A phenylalanine on a short strand of the target, a Rieske domain-containing protein from Bacteroidales, sits at the centre of the site examined here. Loops rich in small residues flank the strand, and a 92-residue minibinder is modelled against it. All structures and binding outcomes are computational estimates, and none has been measured.

Target sequence: MNRFAYIVFSAVFFMSISSCREEEENPIPNRNVNVNTPYADYMQLRNAGSHIEYKYGNFYAAGTLLGFGGILIFRDYDNKLHAADLACPVEADENVTVEVNMPYAICPQCNTKYDLTFGFCTPVSGPGKFPLKIYQSVFEAGDYIQVRN

Starting binder sequence: MKIKVDIEVDGFDIYVDGEFLMTVEPDYDALYEALKEIIEKMKDGDELNVYFSNVALKDAKKIRDRLNKIIKERAPHMKPIFHLGPGPYLSN

A model of the two together, with the target as the first chain:
């Protein structure tokens, strides 16, 4: 009884722990990303602290895909490019997007402030616990930038 | 659900999840009425992609502005993208 019950309990416990111990993912849902910058945007993004926001409801080159809340492309203060979803992870609502004022992005609804200085996009004040959703595939060519997921 | 709308001078073609649904007369009111019921049933994560081919920019802007207004009023969770250029063939 005791050893058999312990073994069965341990197996069930492992399965439960695996479900409960799954690595916490960014709460922003996955949606497809495909952005190729026009030349003017590429030129703007060459400066440290520069940023461009690609928002829904606008015109883009055919085939453009803007993730969950829209796409932020920015150059950090170490001169590296990054791309992040504009949706605030606290709300995880495609209609609630951060407002960028470098080096910060601030959610207008919950007031979480995200620090963009070195591209980690981590919360530094407010209720947020997750960074902005970062897109890792950022490619810089000679005259454009490409973001994909 | 994925909605694709191809806007051309001779009509508006609507596809749902890669399957052709209908062609609508090149009239903004007809397009709006055809999309109205579909837009109201869309959920978070549903997509609307509108492609403009051989359409003057002034006309494309009118369609964009009207669709954005409808979306803001009736389906604000939906996030459209307006594509300058022809769309892919989703049925293949």
């Amino acid at each position: 009884m005791n050893r058999f019950a312990y073994i069965v309990f341990s197996a069930v416990f492992f399965m439960s722990i695996s479900s409960c111990r799954e690595e916490e993912e960014n709460p922003i849902p996955n949606r497809n990303v495909n952005v190729n910058t026009p030349y003017a945007d590429y030129m703007q993004l060459r400066n440290a602290g520069s940023h461009i926001e690609y928002k829904y409801g606008n015109f883009y080159a055919a085939g453009t895909l803007l993730g969950f809340g829209g796409i932020l492309i920015f150059r950090d203060y170490d001169n590296k490019l990054h791309a992040a979803d504009l949706a605030c992870p606290v709300e995880a609502d495609e209609n609630v997007t951060v407002e960028v004022n470098m080096p910060y992005a601030i959610c207008p609804q919950c007031n979480t402030k995200y620090d963009l200085t070195f591209g980690f996009c981590t919360p530094v004040s407010g209720p947020g616990k997750f960074p902005l959703k970062i897109y890792q595939s950022v490619f810089e060519a000679g005259d454009y930038i490409q973001v994909r997921n | 659900m994925k909605i694709k709308v191809d806007i051309e001078v001779d009509g508006f073609d609507i596809y749902v999840d890669g399957e052709f649904l209908m062609t609508v007369e090149p009239d903004y009111d007809a397009l709006y009425e055809a999309l109205k019921e579909i837009i109201e049933k869309m959920k978070d994560g549903d997509e609307l992609n509108v492609y403009f081919s051989n359409v003057a920019l002034k006309d494309a802007k009118k369609i964009r502005d009207r669709l954005n207004k409808i979306i803001k009023e009736r389906a604000p969770h939906m996030k459209p993208i307006f594509h300058l250029g022809p769309g892919p063939y989703l049925s293949n």

The central residue is target Phe59, which is surrounded by binder Phe52 from strand 4, Ala60, Lys61 and Arg64 from helix 2, and Phe82 and Leu84 from strand 5. Strand 5 also forms backbone hydrogen bonds with target Gly57, Asn58 and Tyr60, and its first residue reaches a target loop carrying Glu94 and Asn95. Every swap is made in the binder, and each variant is compared with its parent, the best design up to that point.

The variant combining K79H, F82Q and L84I ranks far worse than the starting design. All three positions lie on strand 5. In the parent, Lys79 rests against target Tyr56 and Glu94 and hydrogen-bonds to Asn95, while binder Phe82 and Leu84 contact target Phe59. The variant cannot be placed reliably on the target. A polar glutamine may be a poor neighbour for the Phe59 ring, but the effects of the swaps cannot be separated.

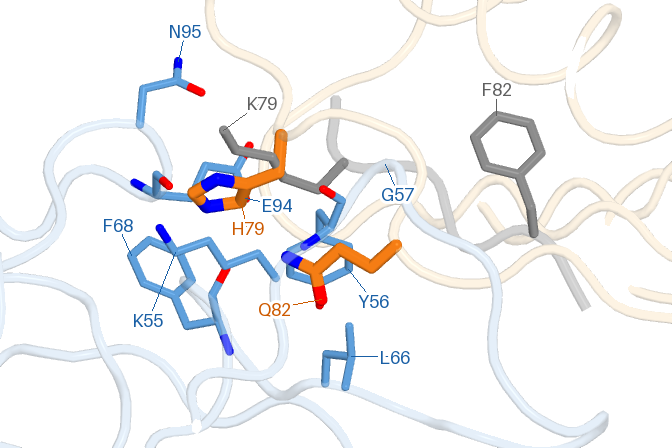
F82Q and K79H are overlaid on the parent's pose near target Tyr56, Gly57, Glu94 and Asn95, with old side chains in gray, new ones in orange and target residues in blue. Here and below, any dashes link polar atoms that lie close in one sampled model; the description keeps to bonds found in a majority of the models.

M78E underperforms the parent in silico by a wide margin. Met78, in the loop before strand 5, only grazes target Glu94, and with glutamate there the complex has no dependable model. Repulsion between the two carboxylates is a plausible contributor.

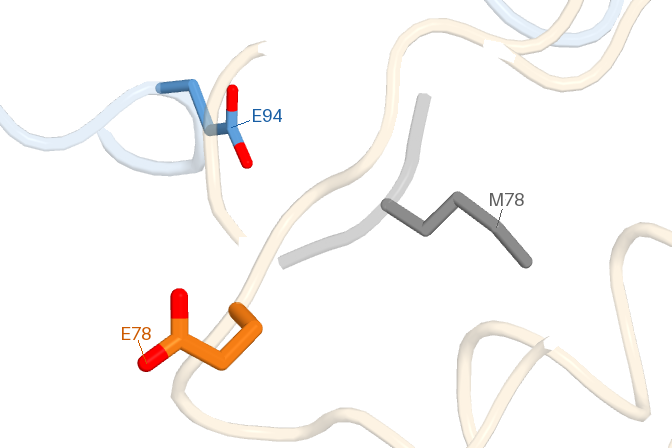
M78E is overlaid on the parent's pose beside target Glu94.

Together, G45Y, D46P and K79E rank far worse. Binder loop residues Gly45 and Asp46 make only marginal contact with target Arg31 in the parent, and the variant's placement is uncertain. K79E would put a negative charge beside target Glu94, while losing a glycine and adding a proline could strain the binder loop. Either effect might contribute.

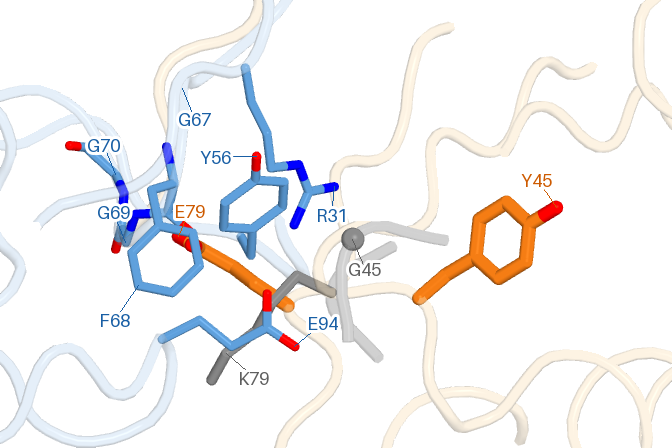
K79E and G45Y are overlaid on the parent's pose near target Arg31, Tyr56, Phe68 and Glu94.

With M78F, the design ranks worse. An aromatic ring replaces the methionine at the edge of target Glu94, and again no reliable arrangement emerges. Since phenylalanine is uncharged, repulsion cannot explain both results at this position. The flexible methionine may help shape the binder's own loop.

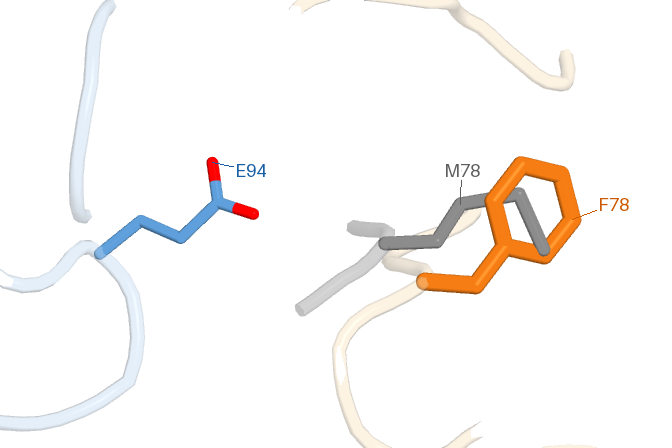
M78F is shown beside target Glu94.

P80H outperforms the starting design in silico and becomes the parent. On strand 5, His80 keeps the proline's backbone hydrogen bond with target Gly57 and also lies against that residue. Binder Leu84 gains a backbone bond with target Ala62, and binder His77 contacts and hydrogen-bonds to target Asn95, replacing a bond from binder Pro76. Binder Asp44 no longer sits near the like-charged target Glu94. Proline restricts the backbone and generally suits strands poorly, so its removal may let strand 5 settle more comfortably along the target.

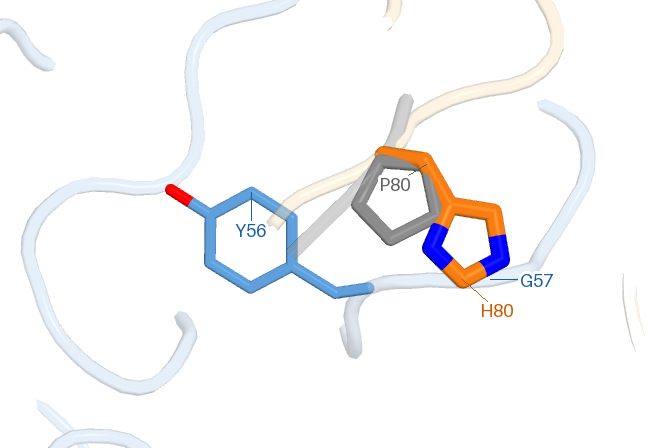
P80H is shown with target Tyr56 and Gly57.

Adding L84F to this parent gives a variant that ranks far worse. Leu84 touches target Phe59 and pairs with the backbone of target Tyr60 and Ala62, whereas the variant yields no trustworthy contacts. The larger ring may fit poorly among the side chains that surround Phe59 in this particular parent.

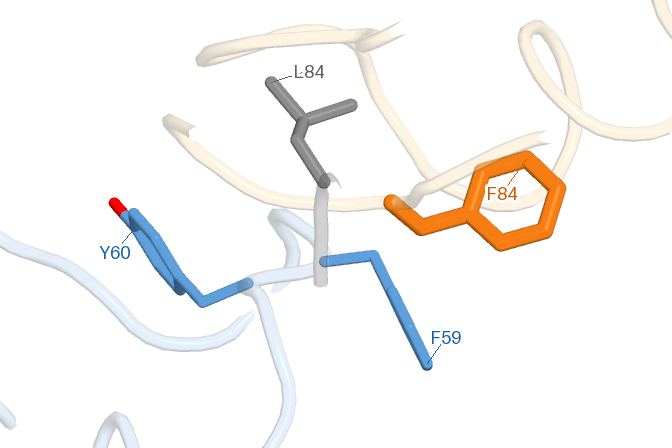
L84F is shown with target Phe59 and Tyr60.

The combination of G45E, Y51F and H80N underperforms heavily in silico. In the parent, Gly45 brushes target Glu94, Tyr51 leans on target Ala62, and His80 pairs with target Gly57. The swaps add an acid near Glu94, remove the tyrosine hydroxyl and replace the histidine ring with an amide. Without a well-defined complex, the loss cannot be traced to any one of them.

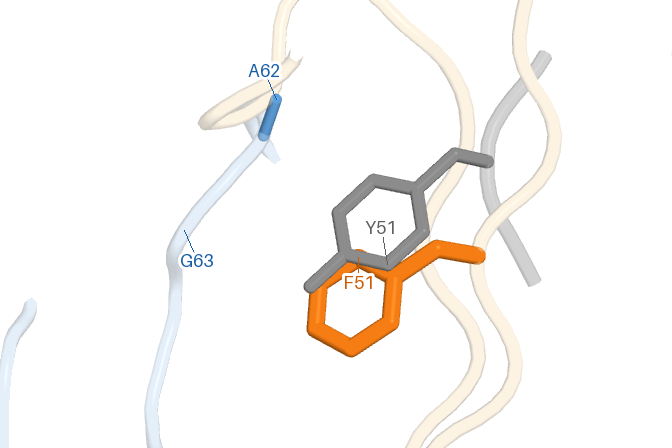
Y51F is overlaid on the parent's pose beside target Ala62 and Gly63.

R64F, on helix 2, ranks far worse than the parent. Arg64 contacts target Phe59, and the new ring extends that contact to target Gly57 and Asn58. However, the binder shifts: its Tyr51 leaves target Ala62, its His77 loses the hydrogen bond to target Asn95, and its Phe82 comes away from target Gly57. In this background, the broader local contact apparently fails to offset the disturbance elsewhere.

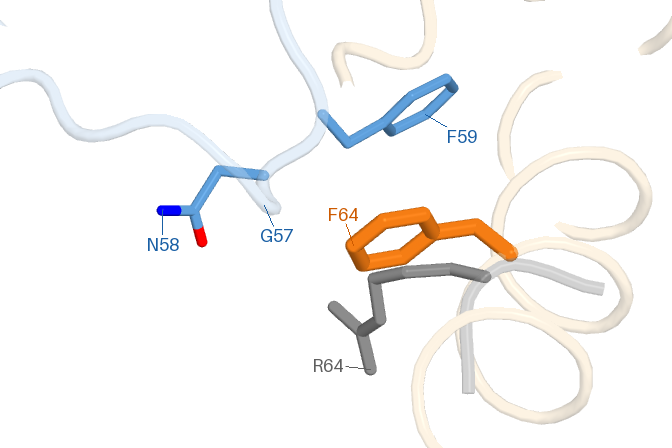
R64F is shown with target Gly57, Asn58 and Phe59.

The variant carrying I3K, R64F and L84F ranks far better, and all three swaps join P80H in the new parent. Phe64 lies across target Gly57, Asn58 and Phe59, while Phe84 keeps the leucine's contact with Phe59 and its backbone bonds to target Tyr60 and Ala62. Lys3, on strand 1, has no persistent contact with the target, like the isoleucine before it. Its neighbour Lys2, however, gains a salt bridge with target Glu94, and binder Leu57 joins the cluster around Phe59. Binder Glu47 comes close to the like charge of Glu94, and the contacts lost with R64F alone are lost here too.

Each phenylalanine swap is strongly unfavorable alone, so their effects depend on context. The two rings may enclose target Phe59 better as a pair, or Lys3 may adjust the binder so that it accommodates them. No variant separates these possibilities, and the gain belongs to the set.

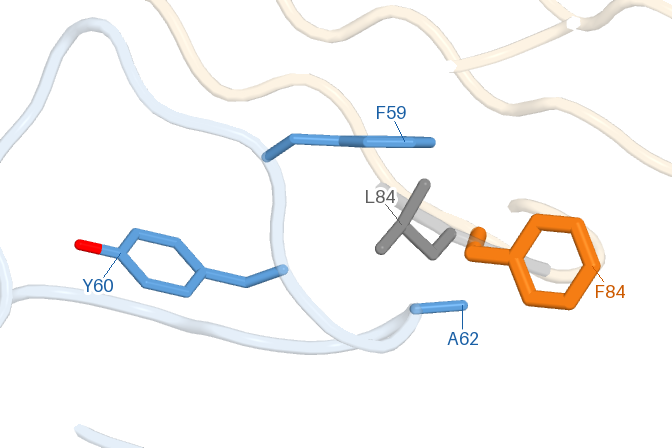
L84F is shown with target Phe59, Tyr60 and Ala62.

H83R underperforms the new parent in silico by a large margin. His83, on strand 5, nestles against target Ala62 and Thr64 and hydrogen-bonds to the backbone of Gly63 between them. Arginine keeps the Ala62 contact, but bonds to the Thr64 backbone instead and no longer packs against that residue. Elsewhere, binder Ile81 gains contact with target Tyr60, and binder Glu47 is no longer near target Glu94. These apparent benefits do not compensate, which suggests that a compact ring suits this target loop better than a long, charged chain.

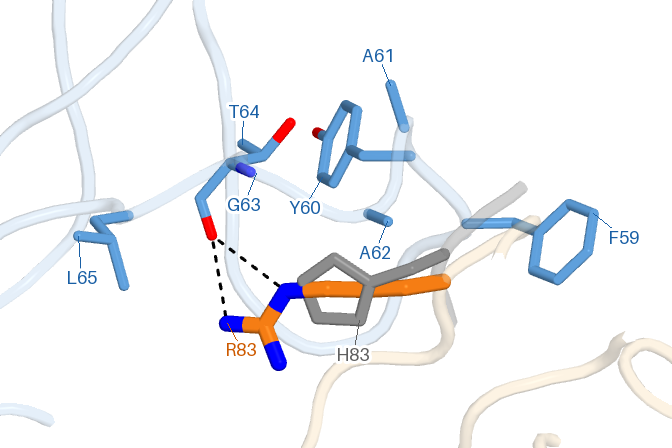
H83R is shown along the target segment from Phe59 to Leu65.

The F82W variant ranks worse. Tryptophan preserves both the backbone bonds with target Asn58 and Tyr60 and the contact with Phe59. Binder His77 regains its bond to target Asn95 and binder His83 adds packing with target Gly63, but binder Asn68 loses its hydrogen bond to target Gly57. The bulkier indole may nudge helix 2 enough to break that bond.

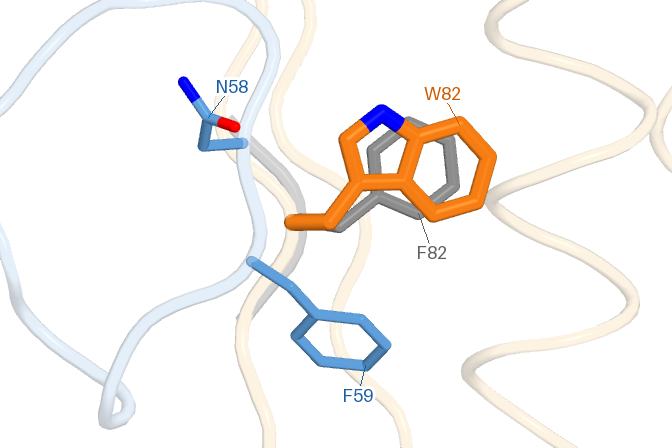
F82W is shown with target Asn58 and Phe59.

Restoring proline through H80P makes the design rank far worse. Pro80 retains both the backbone bond and the packing with target Gly57, so the local contacts do not explain the drop. Among the changes elsewhere, binder Lys2 approaches the like-charged target Arg31. Histidine now outperforms proline in two backgrounds, consistent with a cost to having proline in this strand.

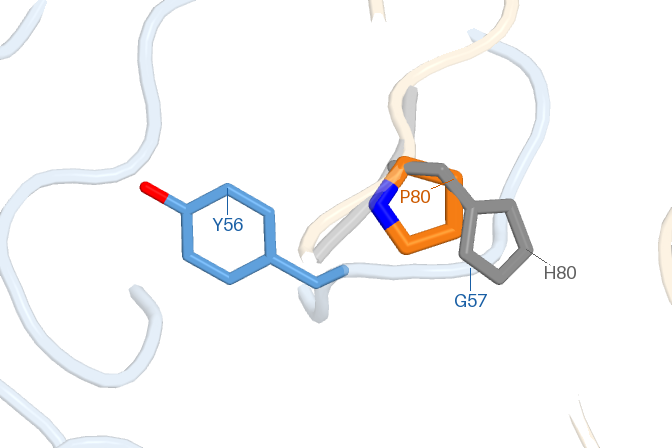
H80P is shown with target Tyr56 and Gly57.

F82K, H83D and F84V jointly underperform in silico, and the gap is large. In the parent, these strand 5 positions place two rings against target Phe59 and a histidine against target Ala62 and Thr64. The variant has no credible docked position. Two new charges and a smaller hydrophobic side chain probably match this uncharged surface poorly, although no single swap is isolated.

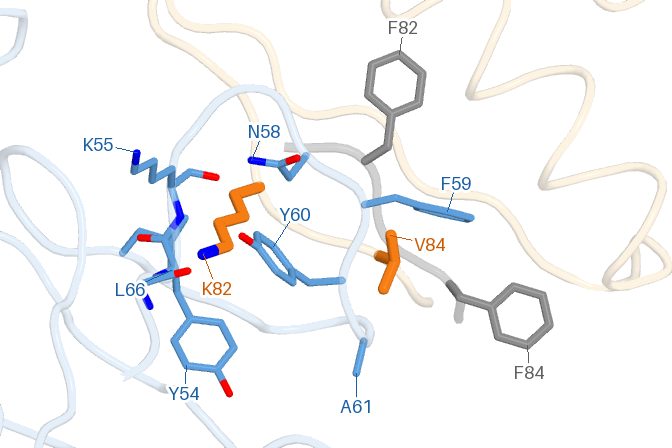
F84V and F82K are overlaid on the parent's pose near target Asn58, Phe59, Tyr60 and Ala61.

A variant with K61E, H83D and F84P ranks far worse. The parent's Lys61 and Phe84 both touch target Phe59, and its His83 bonds to target Gly63, but the new contacts cannot be assigned with confidence. Proline lacks an amide hydrogen and could disrupt the backbone pairing at position 84. The two added acids may also contribute.

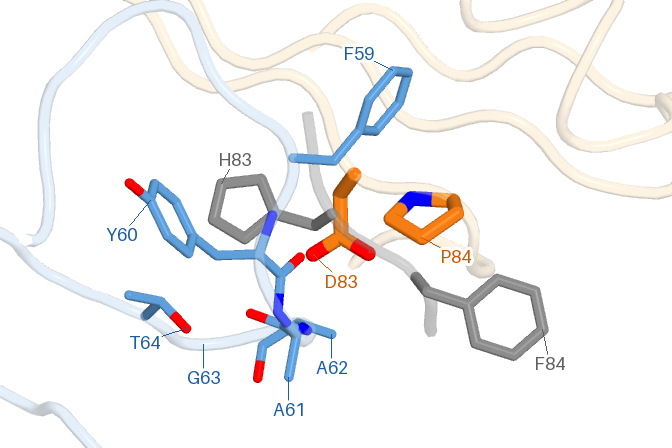
H83D and F84P are shown along the target segment from Phe59 to Thr64.

On its own, N68L underperforms severely in silico. Asn68, on helix 2, hydrogen-bonds to the backbone of target Gly57, whereas leucine hardly reaches that residue. The two side chains are similar in size, but leucine has no polar group, so the missing bond is the likely cause.

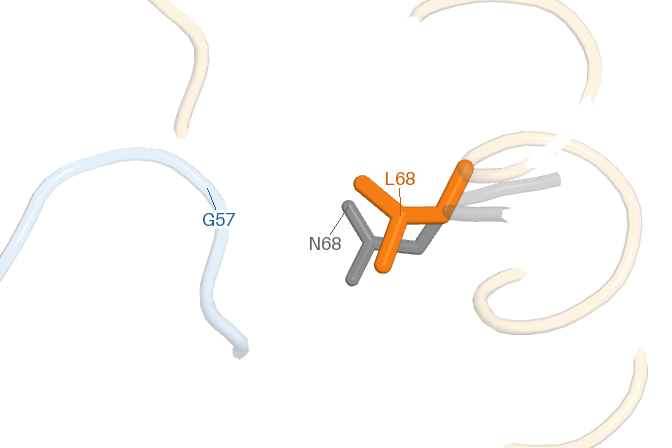
N68L is shown beside target Gly57.

With Y51S, H77D and H80P, the design ranks far worse. In the parent, Tyr51 only skims target Ala62 and Gly63, His77 rests on target Asn95, and His80 pairs with target Gly57. The variant's position on the target is unresolved. H80P alone already causes a large drop in this parent, so little can be inferred about the other two swaps.

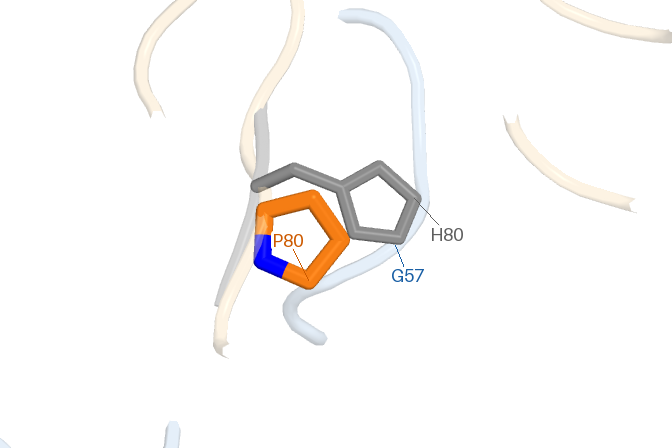
H80P is shown beside target Gly57.

The best design overall carries I3K, R64F, P80H and L84F. It ranks far better than the starting design, and its interface is predicted with confidence.

Final binder sequence: MKKKVDIEVDGFDIYVDGEFLMTVEPDYDALYEALKEIIEKMKDGDELNVYFSNVALKDAKKIFDRLNKIIKERAPHMKHIFHFGPGPYLSN

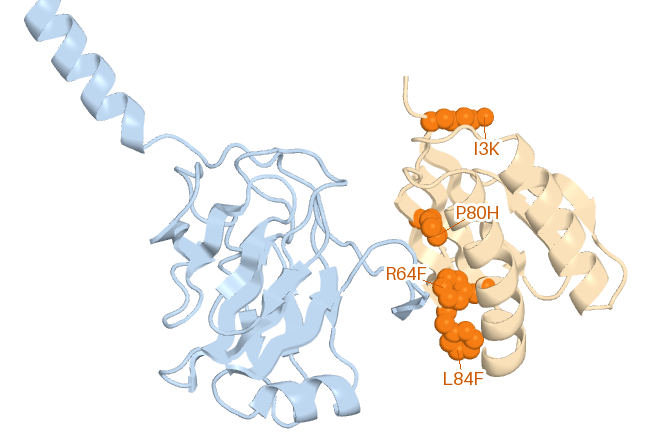
The whole final complex is shown with the target in pale blue, the binder in pale orange and the side chains that differ from the start as orange spheres.

For this target, the predictions favor a binder that pairs a strand with the target backbone between Gly57 and Ala62 and encloses target Phe59. Binder positions 80, 82 and 84 carry the pairing, with histidine preferred to proline at 80 and phenylalanine to tryptophan at 82. Binder Phe52, Leu57, Ala60, Lys61, Phe64, Phe82 and Phe84 form the largely nonpolar enclosure. The rings at 64 and 84 are favored when introduced together with Lys3, and disfavored when added singly.

Around that core, the predictions favor compact polar side chains that bond to the target backbone: binder Asn68 to target Gly57, and binder His83 to target Gly63. Binder Lys2 and Lys79 form modelled salt bridges with target Glu94, although neither is tested alone, and methionine is preferred to glutamate or phenylalanine at binder position 78. The predictions argue against leucine at 68 and arginine at 83. With less certainty, because the evidence comes mostly from combined swaps, they also argue against new acids near target Glu94, proline at binder position 84, and polar or charged replacements for binder Phe82.